# Substitution walkthrough: a nanobody against the peptidase ImmA

The target is ImmA, a Zn-dependent peptidase of the M78 family from Micrococcales; the sequence may be one domain of it.

Target sequence: MHSKENPQPTRTLSLASTSLTLPRGRAYDPFEHADALGIPVYVRRLRTANGRYFREYGEILLSDRLRARDLRLTLSHELGHAELLHPDDRPKHEKQADQFAAQNLICPDELADLYGWCRDERRIVAELGVTTTLFRSFILSRAA

Starting nanobody: EVQLVESGGGLVQAGGSLRLSCVASGITLDIIAIAWYRQPPGNERDWVATIFGDETEYADSVKGRFTVSRDNAKNTLYLQMNSLEPEDTATYYCWDVILEIWGQGTLVTVSS

All structures and binding outcomes here are computed by a predictive model, not measured at the bench. Residues are numbered sequentially along each chain.

## I32->W with V97->Q

The parent here is the starting nanobody. I32->W in CDR1 and V97->Q in CDR3 together bring a large predicted loss, so the parent stays. In the parent, I32 packs against target Y115 and its backbone hydrogen-bonds there; W32 keeps only the packing. V97 lies against target I139, R142 and A143, while Q97 gives up most of that for a hydrogen bond to the backbone of I139. The whole pose shifts, perhaps because the bulky indole doesn't fit in isoleucine's place. The pair can't be separated.

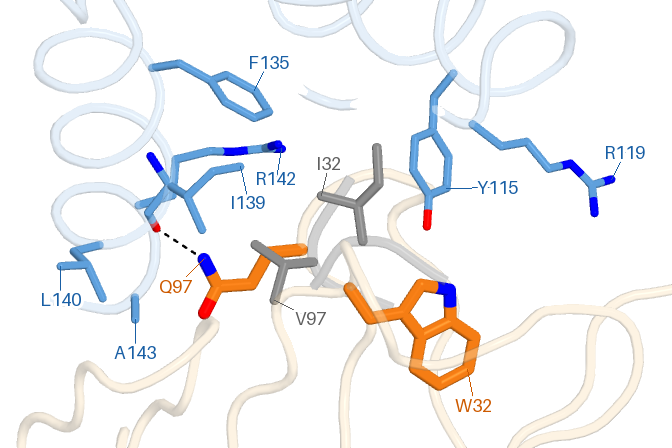
I32->W and V97->Q, with the old side chains in gray, the new ones in orange and target residues including Y115, I139, R142 and A143 in blue. Throughout, dashed lines are the polar contacts of just the one model drawn; the text counts only contacts that most of the models share.

## I27->Y with I98->M

For I27->Y in CDR1 and I98->M in CDR3, predicted affinity decreases, and the parent is kept. I27 rests on target R119, but Y27 finds no lasting partner. At the other site, I98 sits among target L111, Y115 and I139; M98 keeps the first two and loses I139. Binder V97 also leaves I139. A thinner greasy contact around I139 is a plausible reason, though either substitution could be responsible.

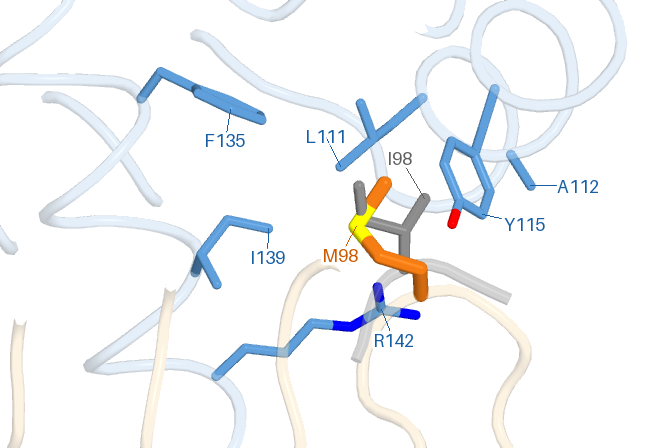
I98->M in CDR3, shown with target L111, Y115 and I139.

## F52->Y

This single CDR2 substitution leaves predicted affinity about where it was, so the parent carries on. F52 packs on target F135, R136 and I139, all on one helix. Y52 keeps those contacts and adds a hydrogen bond to target E121. Elsewhere, the I32 backbone bond to Y115 and the W47 side-chain bond to the backbone of A143 disappear. The gained and lost polar contacts may roughly cancel.

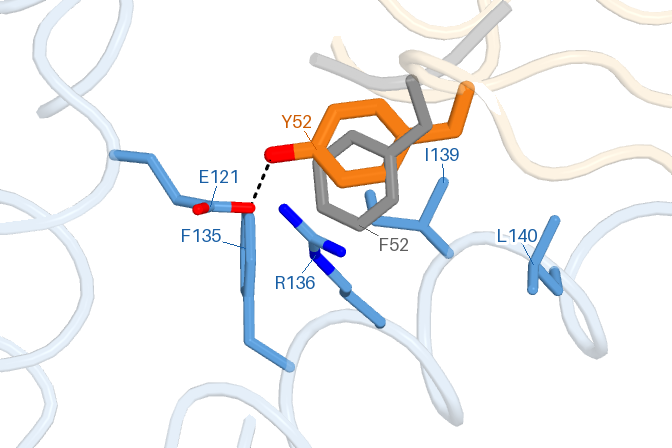
F52->Y in CDR2, near target E121, F135, R136 and I139.

## I27->L with L29->A

Changing I27->L and L29->A, both in CDR1, gives a predicted gain, and this candidate becomes the parent. Both original side chains pack on target R119. Afterwards A29 still does, while L27 only grazes Y115. Three contacts vanish elsewhere: the I32 backbone bond to Y115, the W47 bond to the backbone of A143, and W95 packing on A143. The contact list therefore doesn't explain the improvement, and the two substitutions share it.

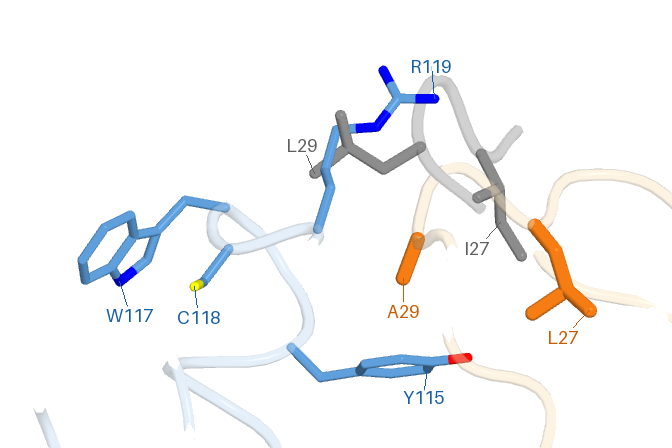
I27->L and L29->A in CDR1, with target Y115 and R119 nearby.

## D54->N with E57->N

Predicted affinity increases when D54->N and E57->N are made together in CDR2, and the new parent carries both. This costs something visible: D54 forms a salt bridge with target R136, and N54 has no steady contact. E57 packs on target L140, which N57 hardly meets. In return, I32 regains its backbone bond to Y115, A33 packs on I139, and T50 hydrogen-bonds to the backbone of A143. Those additions may outweigh the lost charge pairing, but neither asparagine can be credited alone.

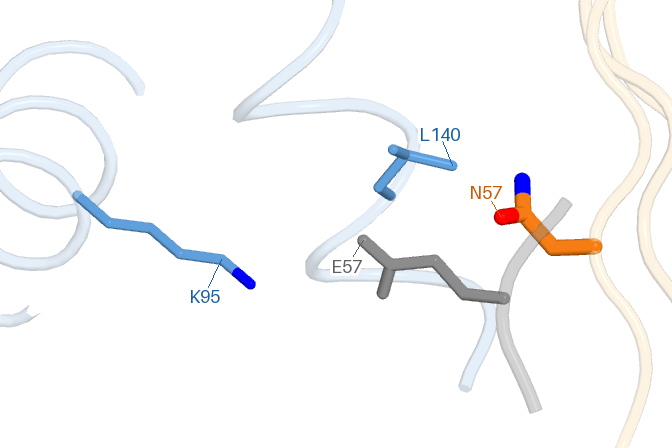
E57->N in CDR2, beside target K95 and L140.

## A35->G with L99->E

A35->G, at the end of CDR1, and L99->E, in CDR3, produce a large predicted loss. The parent is unchanged. Its A35 lies at the margin of target A143, whereas L99 packs on target A112 and Y115. The model can't place the new candidate reliably, so there are no replacement contacts to read. Putting a negative charge where leucine met alanine and tyrosine is a likely problem, though the glycine may contribute.

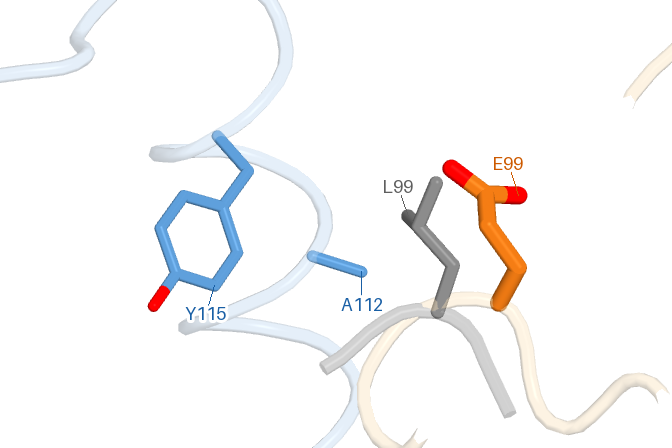
L99->E in CDR3, against target A112 and Y115.

## I31->P

With I31->P in CDR1 there is a predicted gain, and the proline is carried forward. The side chain itself does little: I31 only brushes target Y115, and P31 only brushes Y115 and R119. The neighbours change more. The backbones of L27 and A29 now hydrogen-bond to R119, and the Y37 side chain bonds to the backbone of R142, while L99 gives up A112. Proline restricts the backbone, which may help hold this loop in a suitable shape.

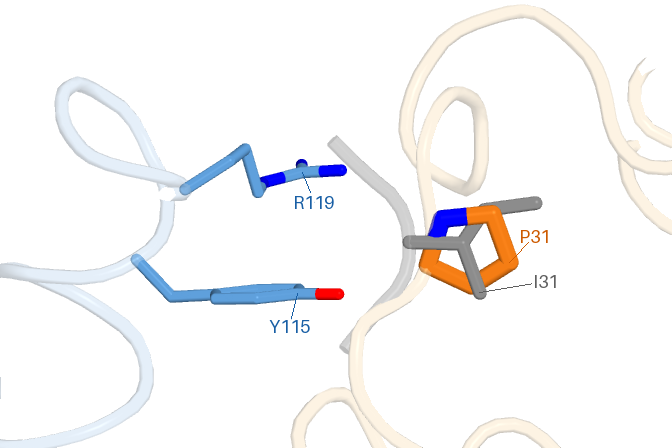
I31->P in CDR1, close to target Y115 and R119.

## A29->E

A29->E in CDR1 makes almost no difference to predicted affinity, so the alanine remains in the parent. A29 uses its backbone to hydrogen-bond to target R119. E29 packs on R119 instead, and L27 likewise trades its backbone bond for packing. A glutamate beside an arginine sounds attractive, yet no salt bridge appears in the model; losing two backbone bonds may offset whatever the longer side chain adds.

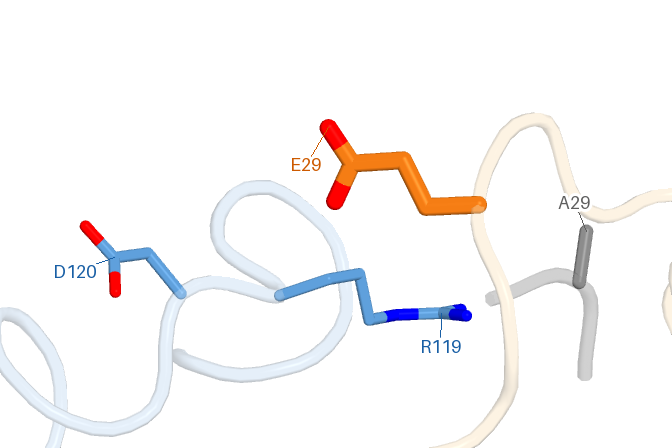
A29->E in CDR1 near target R119 and D120, with the old binder laid onto the new pose.

## A29->R with E100->R

The pairing of A29->R in CDR1 and E100->R in CDR3 is predicted to bind about as well as the parent, which is retained. R29 keeps the backbone bond to target R119 despite bringing like charge close to it. E100 makes a salt bridge with target R142; R100 can't, but it pairs with target D109 and also packs on P108 and R142. The new bridge to D109 may compensate for the lost one and for the crowding of positive charge.

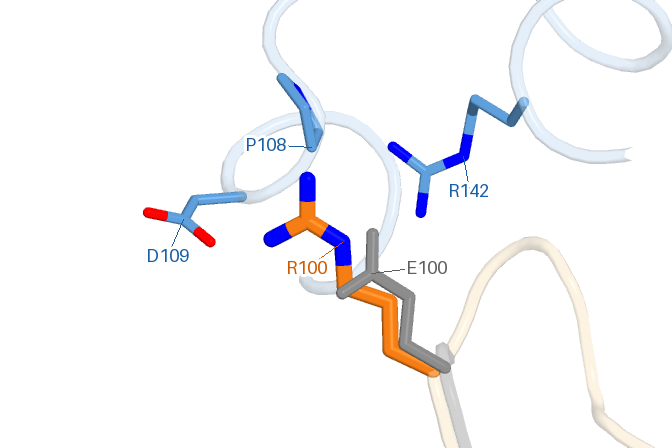
E100->R in CDR3, with target P108, D109 and R142.

## F52->L with I98->T

F52->L in CDR2 plus I98->T in CDR3 costs a great deal of predicted affinity, and the parent stands. L52 still reaches target R136 and I139 and gains L140, but loses the E121 and F135 contacts of F52. T98 keeps L111 and Y115 but not I139. A33 also leaves I139, and E55 no longer packs on R136. Less greasy surface around I139 probably matters, with the blame shared between the two sites.

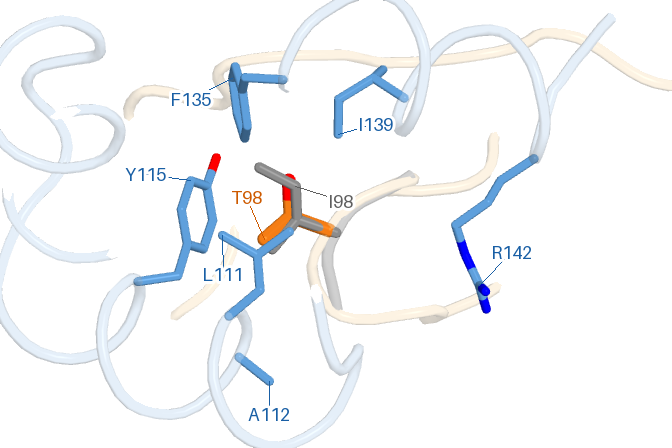
I98->T in CDR3, facing target L111, Y115 and I139.

## T28->S with F52->V

Here T28->S in CDR1 and F52->V in CDR2 leave the prediction essentially level, and neither is adopted. Residue 28 merely skims target R119 in either form. V52 holds on to target R136 and I139 but is too short to keep E121 and F135. Around it, I32 picks up F135 and T50 picks up L140, while the backbone bonds of L27 and A29 to R119 are lost, as is the Y37 bond to R142. The new packing may make up for the losses.

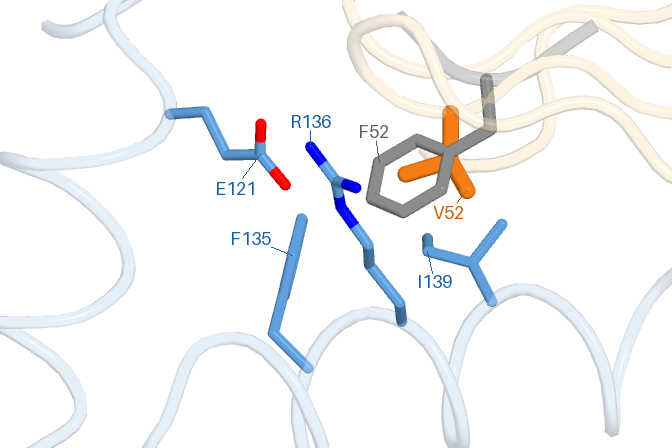
F52->V in CDR2, beside target E121, F135, R136 and I139.

## T50->D with E100->Y

T50->D in CDR2 and E100->Y in CDR3 bring a steep drop in predicted affinity; the parent is kept. T50 hydrogen-bonds to the backbone of target A143, and E100 bridges to R142. No dependable arrangement emerges for the new pair. Y100 can't supply the negative charge that E100 offers R142, which may hurt, but D50 changes the charge next door, and this candidate can't tell them apart.

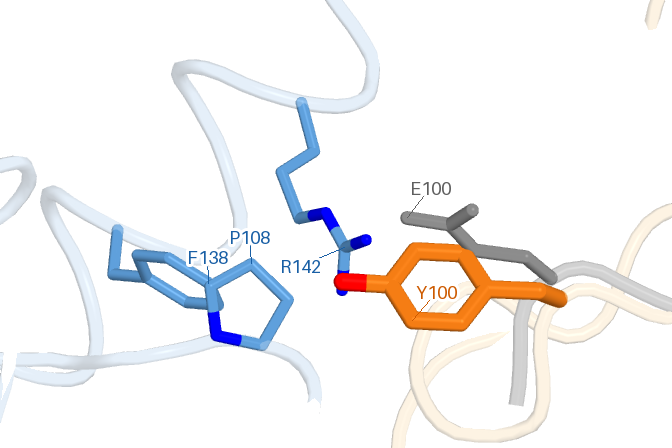
E100->Y in CDR3 near target P108, F138 and R142, with the variant laid onto the parent's pose.

## I98->R with L99->A

Swapping I98->R and L99->A, neighbours in CDR3, results in a large predicted loss, so the parent persists. I98 packs on target L111, Y115 and I139, and L99 on Y115. The computed pose of the new candidate is too uncertain to interpret. Arginine brings charge to a largely greasy site while alanine removes bulk beside it, and either could plausibly weaken the contact.

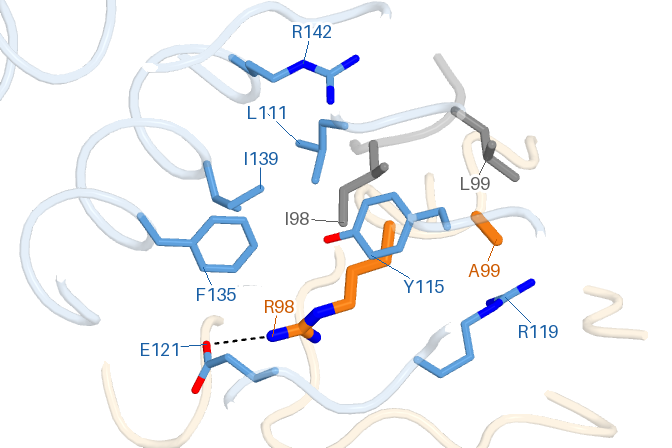
I98->R and L99->A in CDR3, around target L111, Y115 and I139.

## D96->F with V97->D

D96->F and V97->D, again adjacent in CDR3, are predicted to bind far more weakly than the parent, which remains in place. D96 is peripheral, just touching target Y115. V97 is more involved, packing on I139, R142 and A143 with a backbone bond to R142. The binding pose isn't resolved with any certainty afterwards. One possible reason is that D97 puts a charge where valine packed on I139 and A143, but F96 isn't cleared.

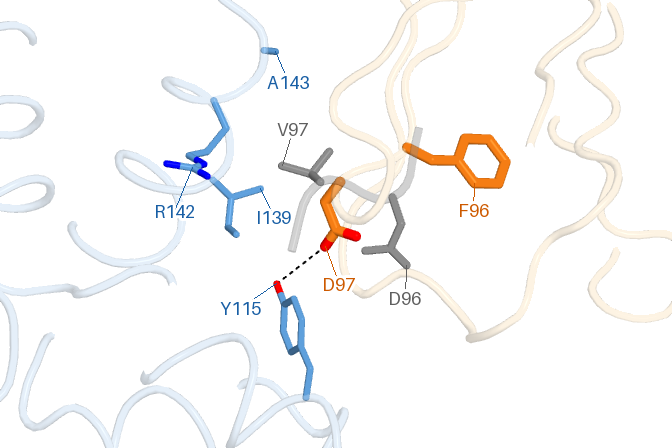
D96->F and V97->D in CDR3, with target Y115, I139, R142 and A143.

## T50->L with F52->L

T50->L and F52->L, both in CDR2, hardly move the prediction, and the parent continues. L50 gives up the hydrogen bond to the backbone of target A143 but packs on I139, L140 and A143. L52 keeps R136 and I139 while losing E121 and F135. Greasy contact gained at position 50 may pay for contact lost at 52. F52->L is thus tolerated in this company, unlike its earlier pairing with I98->T.

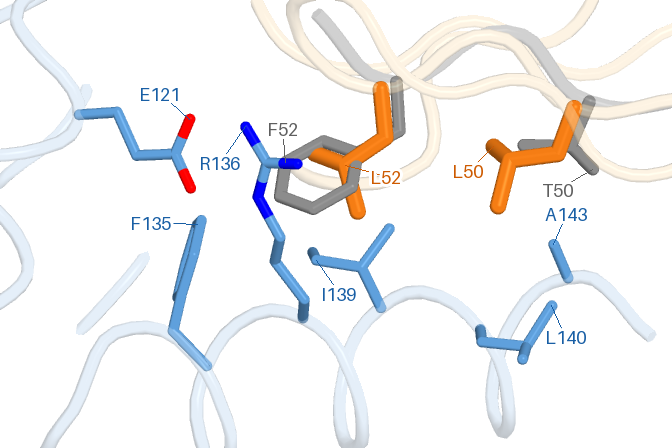
T50->L and F52->L in CDR2, near target I139, L140 and A143.

## F52->Y, in the current parent

Retested in the improved background, F52->Y again yields no real change in predicted affinity, and F52 stays. Y52 retains all four packing partners, E121, F135, R136 and I139, and adds a hydrogen bond to E121. Meanwhile I32 loses its packing on R119, Y37 its bond to the backbone of R142, and E55 its packing on R136. As before, the extra hydroxyl contact may be balanced by losses nearby.

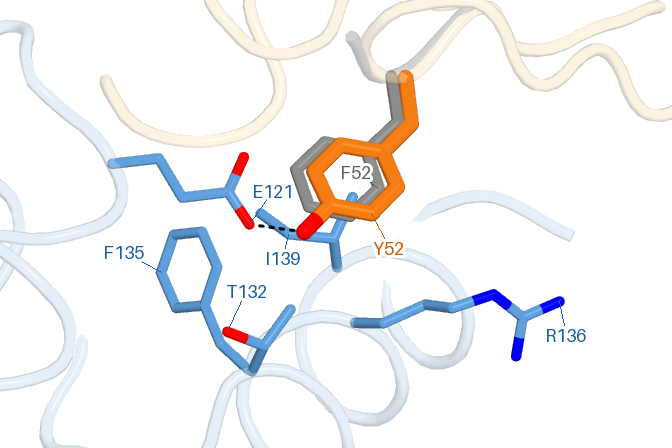
F52->Y in CDR2, facing target E121, F135, R136 and I139.

## T50->E

T50->E, alone in CDR2, causes a large predicted loss, leaving the parent as it was. T50 is a small side chain that hydrogen-bonds to the backbone of target A143. With E50 the model settles on no trustworthy pose. Glutamate is both larger and negatively charged, and either property could be unwelcome here; leucine's acceptance at this site, alongside F52->L, makes charge the likelier concern.

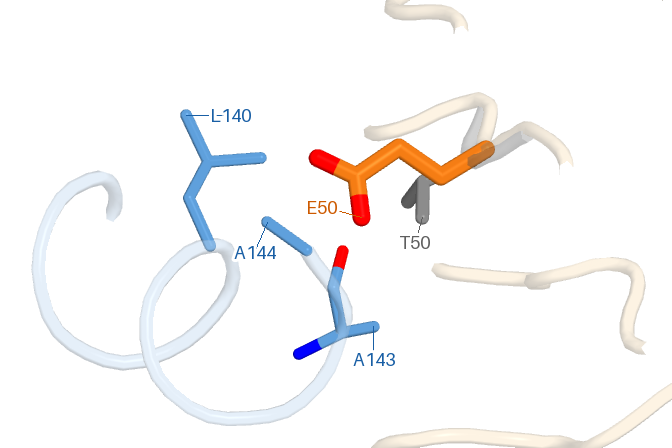
T50->E in CDR2 near target L140, A143 and A144, with the variant laid onto the parent's pose.

## I98->D

I98->D in CDR3, also made alone, sharply lowers predicted affinity, and the parent keeps its isoleucine. I98 packs on target L111, Y115 and I139. D98 leaves the model without a credible placement. Aspartate is short and charged, a poor substitute for isoleucine against leucine, isoleucine and a tyrosine ring, which probably accounts for the drop.

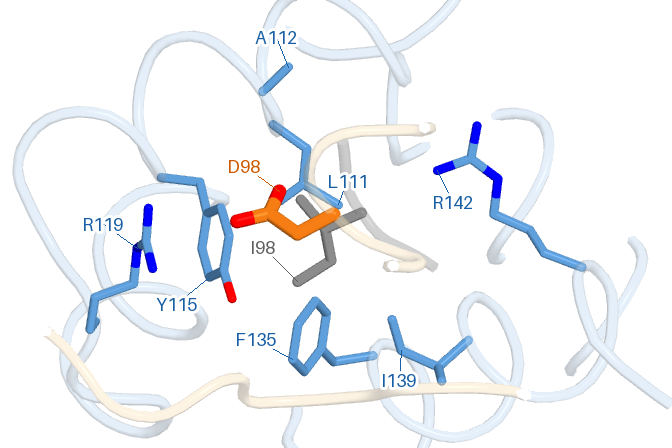
I98->D in CDR3 near target L111, Y115 and I139, with the variant laid onto the parent's pose.

## The overall best

The best candidate carries I27->L, L29->A, I31->P, D54->N and E57->N, with a large predicted gain over the starting nanobody.

Final nanobody: EVQLVESGGGLVQAGGSLRLSCVASGLTADPIAIAWYRQPPGNERDWVATIFGNETNYADSVKGRFTVSRDNAKNTLYLQMNSLEPEDTATYYCWDVILEIWGQGTLVTVSS

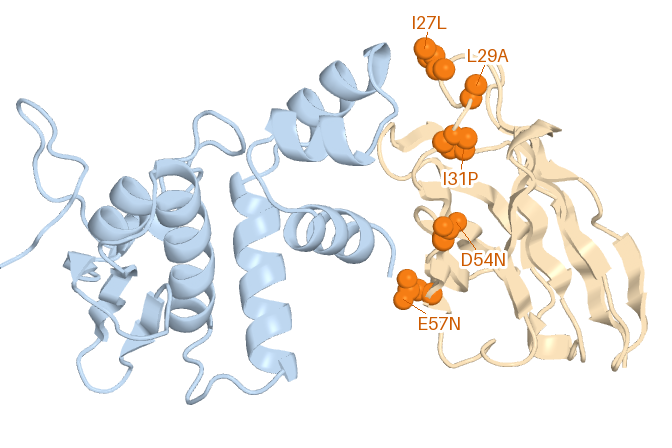
The whole final complex, with the target in pale blue, the binder in pale orange and the side chains that differ from the start as orange spheres.

## What this target wants from a binder

The predictions favor a greasy CDR3 centre. I98 should stay a branched, uncharged side chain that fills the space between target L111, Y115 and I139: aspartate alone is heavily penalized, and methionine, threonine and arginine all sit in losing pairs. L99 and V97 look worth keeping too, though every test of them came with a second substitution.

In CDR2, position 52 needs packing against R136 and I139. Phenylalanine and tyrosine serve equally well, and valine or leucine can suffice in some combinations. Position 50, next to A143, accepts threonine, or leucine alongside F52->L, but acids are best avoided. E55 pairs with R136 and was never varied. The asparagines at 54 and 57 are favored as a pair, even at the cost of a salt bridge.

In CDR1, the predictions favor leucine at 27 with alanine at 29, and proline at 31, where backbone contacts to R119 matter more visibly than side chains. Position 29 tolerates glutamate without benefit.

At the edge of CDR3, E100 matches R142. Arginine, tested with A29->R, can find D109 instead, so a charged partner seems useful there, but not necessarily a negative one.